Researcher: The nanobody covers a surface of helix and strand, with hydrophobic side chains among many charged ones, on the large ribosomal subunit protein eL20 from a Candidatus Bathyarchaeota archaeon.

The target sequence is METLNVKVFRVAGEVRKPTTKIRFNLRVRSVKAEDAVEQVLSELGGRYKAKRFEIKIERVEEEPQQP

The starting nanobody is QVQLVESGGGPVEAGGSLRLSCAASGRNAGNANFAWFRQAPGKEREFLSVLWWKINYTSIADSVKGRFTMSRDPAKITVYLQMNGLKPEDTAVYYCAAKRNSASWNVRNPDDYDDWGQGTQVTVSS

A model of the two together, with the target as the first chain:
């Protein structure tokens, strides 16, 4: 029996503000890749007051699960 | 697998507009995310835009920001590319691509996409 399918996702990209470009590479725990992206978007919105159109998600990687 | 059919291409004069459509079907289409690429003669395939379907989040390449917009029709599995202010350098075959909800994804890398349409030609005359 599997436990809940919580995985670790690495989500990388850039926040593009008019005067600055901020690169990020965050690790988040989530069930699905879309949920991980949503968590990252919310985090960056709070941290940098970034609108979604200012954020570019460029890479999403699920790390292998360990026994 | 996801079947993709692009439409809406054709000839257009510089400064003009086109709206491309990509209709997705197949068993896993509702779980896929979508992107637009283009390939001009003699060039490599260029990333234009990506849409995360379930969260309706889009991102667009800097080279076309302000002129191109990606959107979806939530009533059917269809994505669009609205292209305004077209220039002769936008002449290319435009491709729709799908990433089935797998975890290893570099959105700019064409090799990471699972399914491709056959493309629609856009030709911008000066």
């Amino acid at each position: 029996m599997e436990t809940l399918n919580v995985k670790v996702f690495r989500v990388a990209g850039e926040v593009r503000k008019p005067t600055t470009k901020i690169r990020f590479n965050l690790r988040v725990r989530s069930v699905k890749a879309e949920d991980a992206v949503e968590q990252v978007l919310s985090e960056l919105g709070g941290r940098y007051k970034a609108k979604r159109f200012e954020i570019k998600i460029e890479r999403v990687e699920e790390e292998p699960q360990q026994p | 697998q996801v079947q993709l059919v692009e439409s809406g291409g054709g000839p257009v004069e510089a400064g003009g507009s086109l709206r491309l459509s990509c209709a997705a079907s197949g068993r896993n289409a509702g779980n896929a995310n979508f992107a637009w690429f283009r390939q001009a003669p003699g060039k490599e395939r260029e990333f234009l835009s990506v849409l995360w379907w379930k969260i309706n989040y889009t991102s667009i390449a800097d080279s076309v920001k302000g002129r191109f917009t990606m959107s979806r029709d939530p009533a059917k599995i269809t994505v669009y590319l609205q292209m305004n202010g077209l220039k002769p350098e936008d002449t290319a075959v435009y491709y729709c691509a799908a990433k089935r909800n797998s975890a290893s994804w570099n959105v700019r890398n064409p090799d990471d996409y699972d399914d491709w349409g056959q493309g629609t030609q856009v030709t911008v005359s000066s």

How do they fit together?

Modeller: The structures and outcomes here are all computed, with none measured in an experiment. Numbering runs sequentially along each chain, without an antibody scheme. The binder's CDR2 lies against target V37, L41 and I57, while its CDR3 forms backbone hydrogen bonds with target E58, V60 and E62. Binder framework D62 makes salt bridges to target R16 and K56. Each variant is compared with the template, the best design so far.

Researcher: What does Y57I/W105I do to the binder?

Modeller: It is predicted to be very harmful. Y57 in CDR2 rests against target L41, R52 and I57 and hydrogen-bonds to the backbone of target I55 and I57. Isoleucine has neither its ring nor its hydroxyl. W105 in CDR3 bonds to target V60 through backbone. The variant has no reliable pose, and either swap could be responsible.

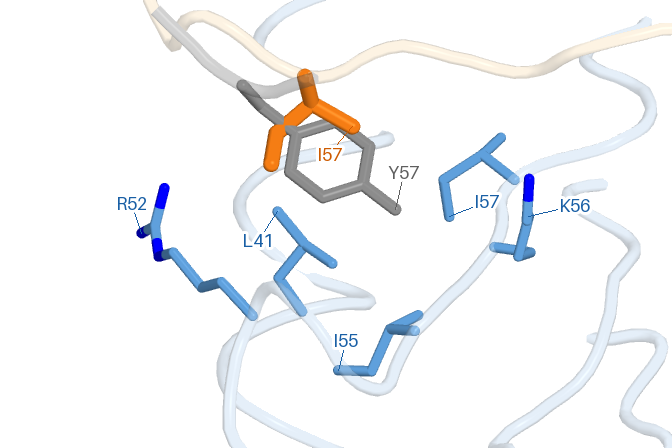
Y57I beside target L41, R52, I55 and I57, with the old side chain gray, the new one orange and target residues blue. The close-ups each come from a single predicted structure, whose polar contacts are dashed; the text follows the consensus of the predictions, so the two can differ.

Researcher: And W52D/R108K?

Modeller: Expect a much weaker binder, with no dependable placement. W52 in CDR2 covers target V37 and I57, while R108 in CDR3 only grazes target E58. Putting a small, charged aspartate against hydrophobic side chains seems the likelier problem, though the swaps aren't separated.

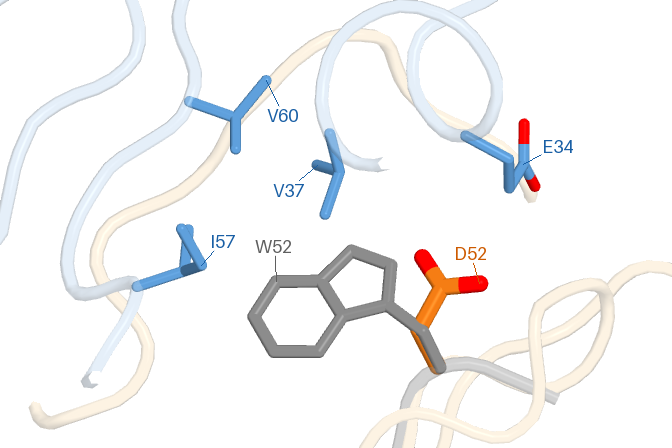
W52D laid onto the template's pose, near target V37, I57 and V60.

Researcher: What about I55F/Y57F/S104G?

Modeller: The prediction is a large loss, and the complex becomes uncertain. In the template, binder I55 in CDR2 touches target V37, and S104 in CDR3 brushes target V60 and E61. Phenylalanine at binder 57 keeps the ring but lacks the hydroxyl for hydrogen bonding. Extra bulk at 55 or a looser CDR3 might also contribute.

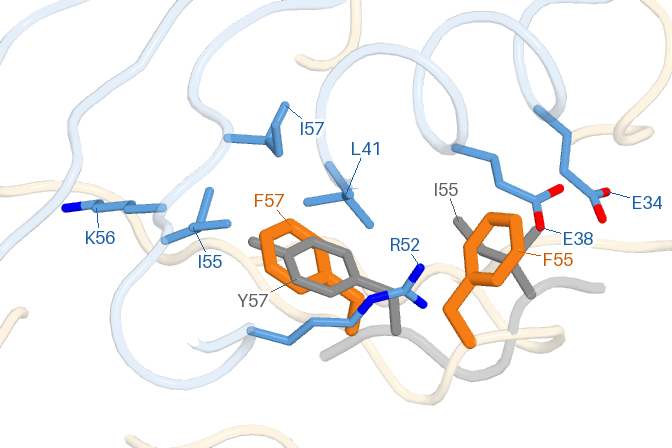
Y57F and I55F near target E38, L41, R52, I55 and I57.

Researcher: How does I55L/N101I fare?

Modeller: It is expected to be a weaker binder. Leucine keeps a hydrophobic side chain where binder I55 meets target V37, and N101 in CDR3 has no stable target contact to lose. No trustworthy pose emerges, and the contacts don't explain why.

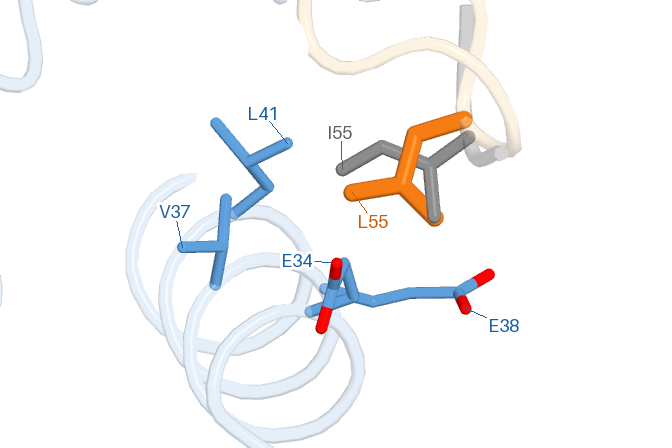
I55L beside target E34, V37, E38 and L41.

Researcher: Suppose the swaps are S59G/N101R/V107A.

Modeller: Together they are predicted to be severely harmful, leaving the docking unresolved. Binder S59 in CDR2 only skims target K56, and N101 makes no steady contact. V107 in CDR3 meets target E58 through both a backbone hydrogen bond and packing. Alanine could keep the bond but offers less surface, which may be part of the loss.

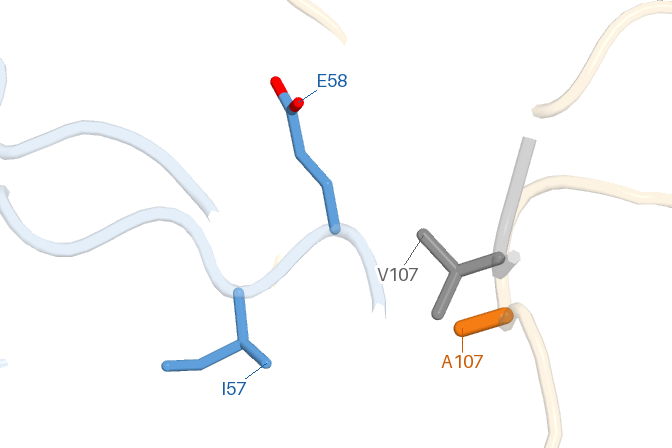
V107A next to target I57 and E58.

Researcher: And I55L/S59L/R108K?

Modeller: That combination is predicted to be helpful, and it becomes the template. Binder L55 reaches target E38 as well as V37. L59 lies against target K56 and I57, where serine made only a glancing contact. K108 settles against target E58 with a salt bridge, and the unchanged binder S102 gains a hydrogen bond to target E34. Fuller packing and charge pairing plausibly help, but no swap can take sole credit. I55L and R108K each appeared in a losing variant, so their partners evidently matter.

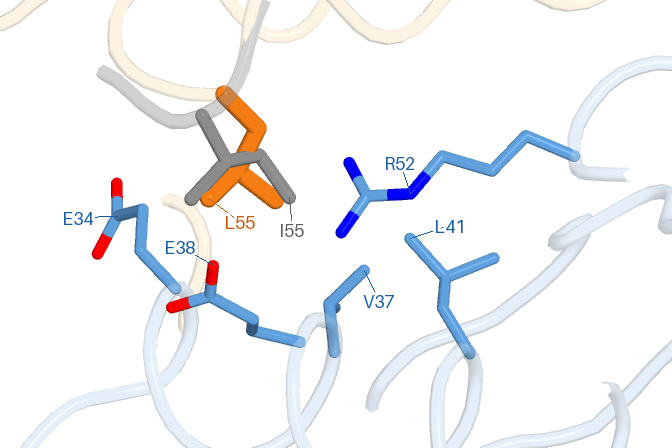
I55L near target V37, E38 and L41.

Researcher: From that template, what does W52I/L55Q do?

Modeller: It should be a far weaker binder, by the prediction, and has no convincing pose. Binder W52 now covers target V37 and V60, and L55 covers target V37 and E38. Shrinking the first and making the second polar probably strips hydrophobic cover from the target helix.

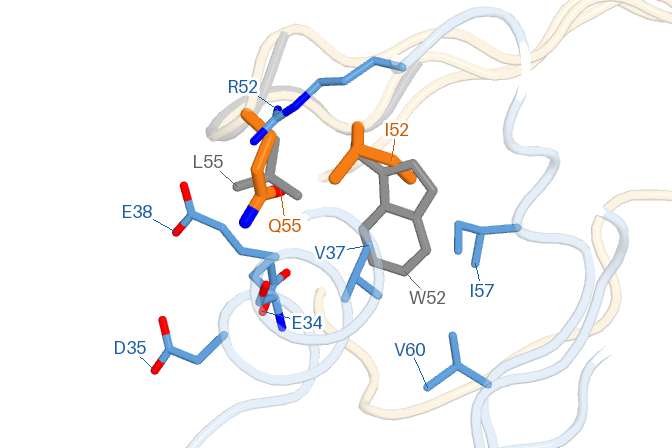
L55Q and W52I laid onto the template's pose, near target V37, E38, I57 and V60.

Researcher: What happens with L55F/Y57W/L59I?

Modeller: These are predicted to be very harmful, with the binder's position left in doubt. All three remain hydrophobic, but their shapes change. Phenylalanine adds bulk by target V37, tryptophan replaces the tyrosine that bonds to the target backbone, and isoleucine branches earlier beside target K56. Hydrophobicity alone seems insufficient here.

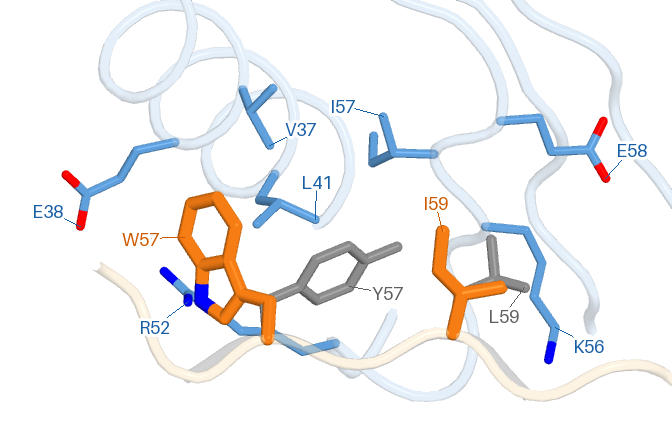
Y57W and L59I laid onto the template's pose, near target L41, R52, K56 and I57.

Researcher: How about L55I/Y57L/S104Q?

Modeller: A much weaker binder is expected, without a settled pose. Binder 55 returns to the isoleucine that contacted only target V37. Leucine at 57 cannot supply tyrosine's side-chain hydrogen bonding. Binder S104 hydrogen-bonds to target E61 in this template, and the longer glutamine may not fit that spacing.

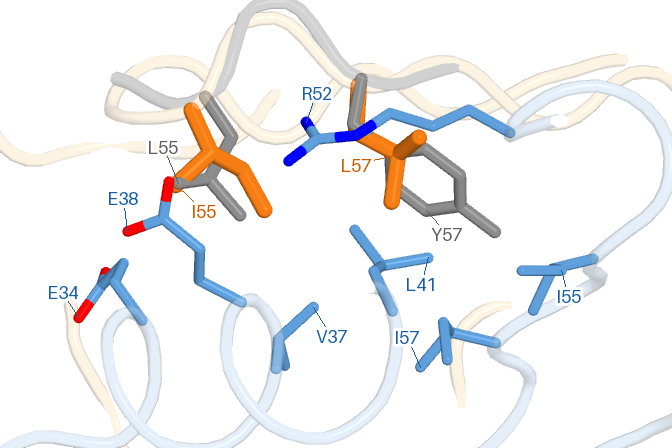
Y57L and L55I laid onto the template's pose, near target V37, L41, R52 and I57.

Researcher: And W52L/L55I/L59Y?

Modeller: The predicted harm is large, and no clear docking is found. Leucine offers target V37 and V60 less surface than tryptophan, isoleucine alters the fit at target V37 and E38, and tyrosine brings a ring to target K56 and I57. Aspartate, isoleucine and leucine at binder 52 all appear in losing variants, suggesting a need for the broad ring, though none comes alone.

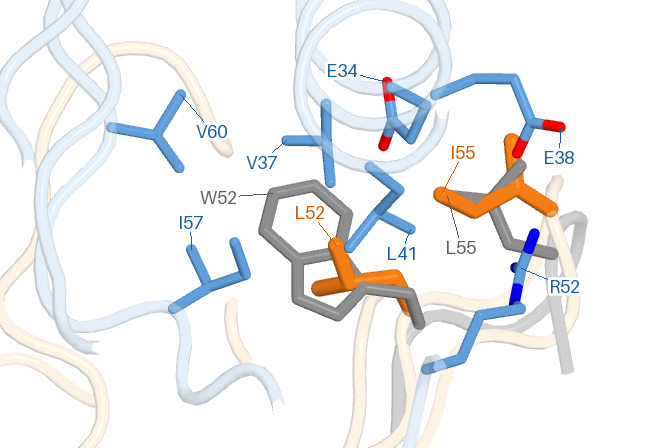
L55I and W52L beside target V37, E38, I57 and V60.

Researcher: What do you make of L55N/S104A/K108Y?

Modeller: It is expected to bind far more weakly. Asparagine puts a polar group by target V37, alanine removes the hydroxyl available to target E61, and tyrosine cannot form lysine's salt bridge with target E58. With no credible pose, these remain possible explanations.

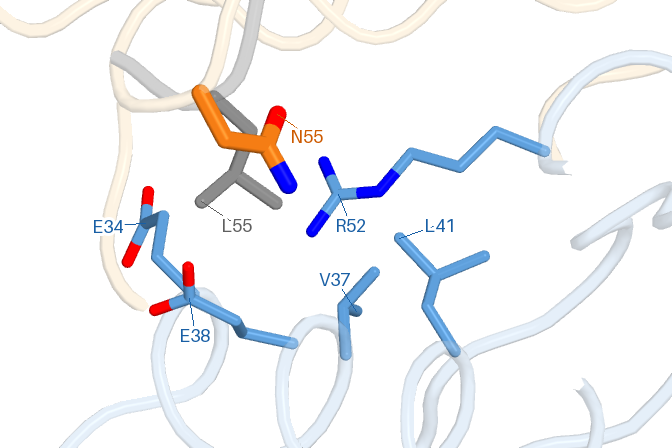
L55N laid onto the template's pose, near target E34, V37 and E38.

Researcher: Where does N33G/S102Y/V107G land?

Modeller: It is predicted to be strongly harmful, and its pose is undetermined. Binder N33 in CDR1 just reaches target E34, while S102 in CDR3 hydrogen-bonds to that glutamate. Tyrosine may be too large to take serine's place. Glycine at 107 removes the side chain lying against target E58 and could loosen the backbone pairing there.

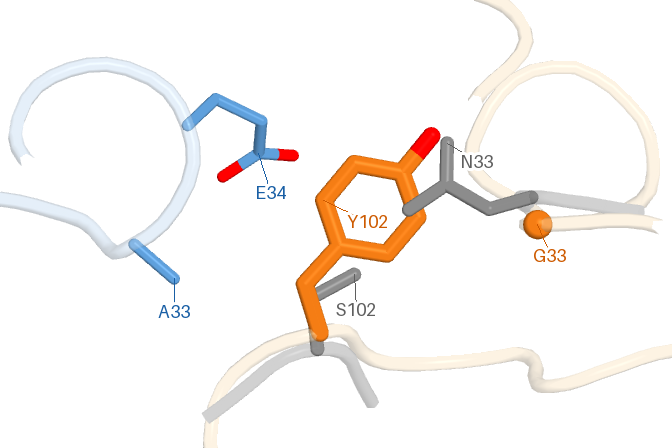
S102Y and N33G beside target A33 and E34.

Researcher: What about L59I/S104D/N106R?

Modeller: The predictions point to a much weaker binder, with no firm placement. Isoleucine reshapes the contact with target K56 and I57. Aspartate puts a negative charge where serine bonded to target E61. Binder N106 in CDR3 lightly touches target E58 and R59, so arginine there could be repelled by the latter. Like charges may be costly along this strand.

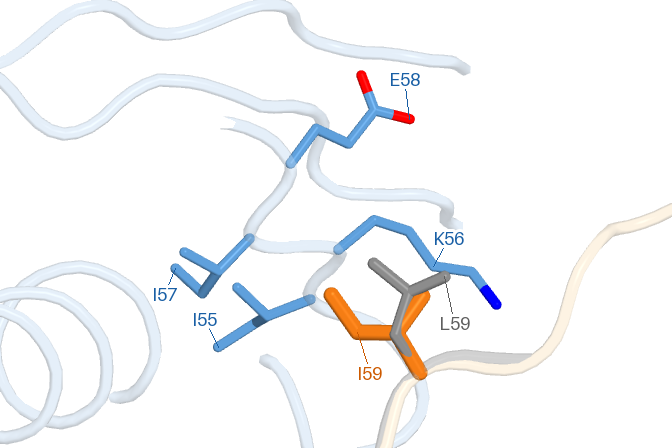
L59I laid onto the template's pose, near target K56, I57 and E58.

Researcher: And L59M/S104G/K108H?

Modeller: This variant is predicted to be harmful. Binder M59 keeps leucine's contacts with target K56 and I57. G104, however, loses the hydrogen bond to target E61 and only grazes V60, E61 and E62. H108 still touches target E58 but has no salt bridge, and binder A103 loses its backbone bond to target E62. That suggests the cost lies mainly in CDR3.

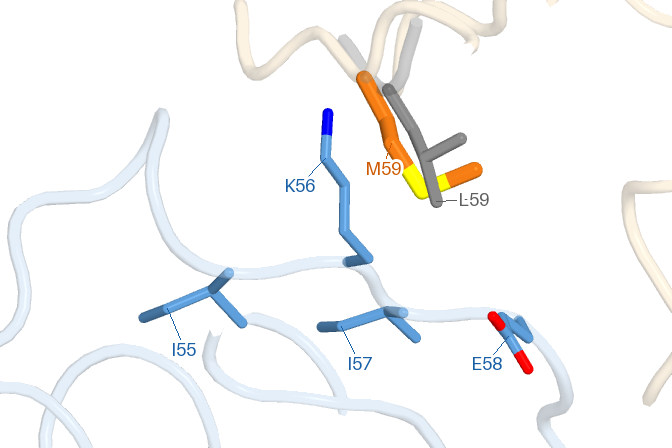
L59M next to target K56, I57 and E58.

Researcher: What does L59R/N106E do?

Modeller: It is expected to be a stronger binder and takes over as the template. Binder R59 keeps contact with target K56 and hydrogen-bonds to the backbone of target I57, in place of leucine's packing there. Binder E106 lies against target R59, which asparagine scarcely reached. Their opposite charges may help, although no salt bridge appears. The predicted gain comes despite binder R59 sitting near the positive target R16 and binder K108 losing its packing and salt bridge with target E58. Either swap, or both, could account for it.

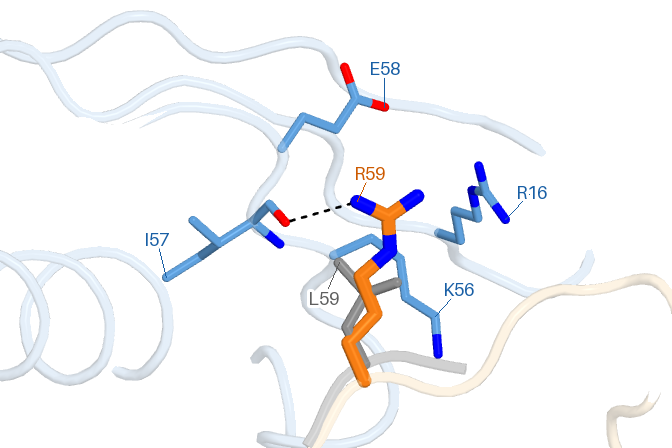
L59R near target R16, K56, I57 and E58.

Researcher: And L55M/Y57R/R59L on that template?

Modeller: Those swaps are predicted to be very harmful, and the model cannot place the binder reliably. Methionine is more flexible than the leucine against target V37 and E38. Arginine replaces the tyrosine ring with a positive charge near target R52. Returning to leucine at binder 59 gives up the side-chain bond to the backbone of target I57, though leucine served in an earlier template, which makes it a less likely culprit.

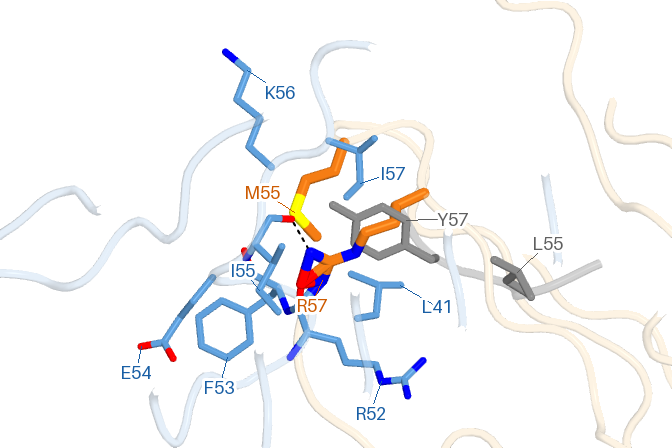
Y57R and L55M near target L41, R52, I55 and I57.

Researcher: Which design is best overall?

Modeller: The one carrying I55L/S59R/N106E/R108K relative to the start. It is expected to be a much stronger binder than the starting nanobody, although confidence in its predicted interface is only moderate.

Its sequence is QVQLVESGGGPVEAGGSLRLSCAASGRNAGNANFAWFRQAPGKEREFLSVLWWKLNYTRIADSVKGRFTMSRDPAKITVYLQMNGLKPEDTAVYYCAAKRNSASWEVKNPDDYDDWGQGTQVTVSS

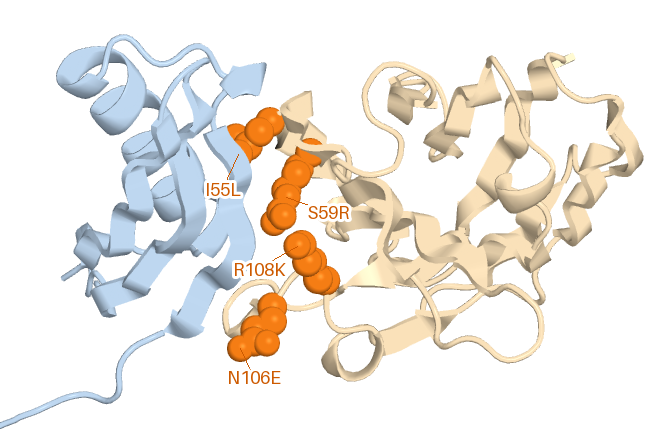
The final complex, with the target pale blue, the binder pale orange and side chains that differ from the start as orange spheres.

Researcher: So what does this target want from a binder?

Modeller: The predictions favor hydrophobic cover from CDR2 and backbone pairing from CDR3, bearing in mind that no swap is isolated. Binder 52 suits tryptophan over target V37 and I57, and 55 suits leucine against target V37 and E38. At binder 57, tyrosine combines a ring for target L41 and R52 with hydrogen bonding to the strand, and every variant replacing it fares far worse. Binder 59 seems to suit a side chain that reaches target K56, with arginine also bonding to the backbone.

In CDR3, the predictions favor keeping A103, W105 and V107 paired with target E62, V60 and E58, small serines at 102 and 104 near target glutamates, and glutamate at 106 beside target R59. Framework D62 keeps its salt bridge to target R16, while K108's salt bridge appears dispensable. They disfavor variants that shrink W52, put polar or aromatic residues at binder 55, replace Y57, trim V107 or bring like charges from CDR3 against the target strand.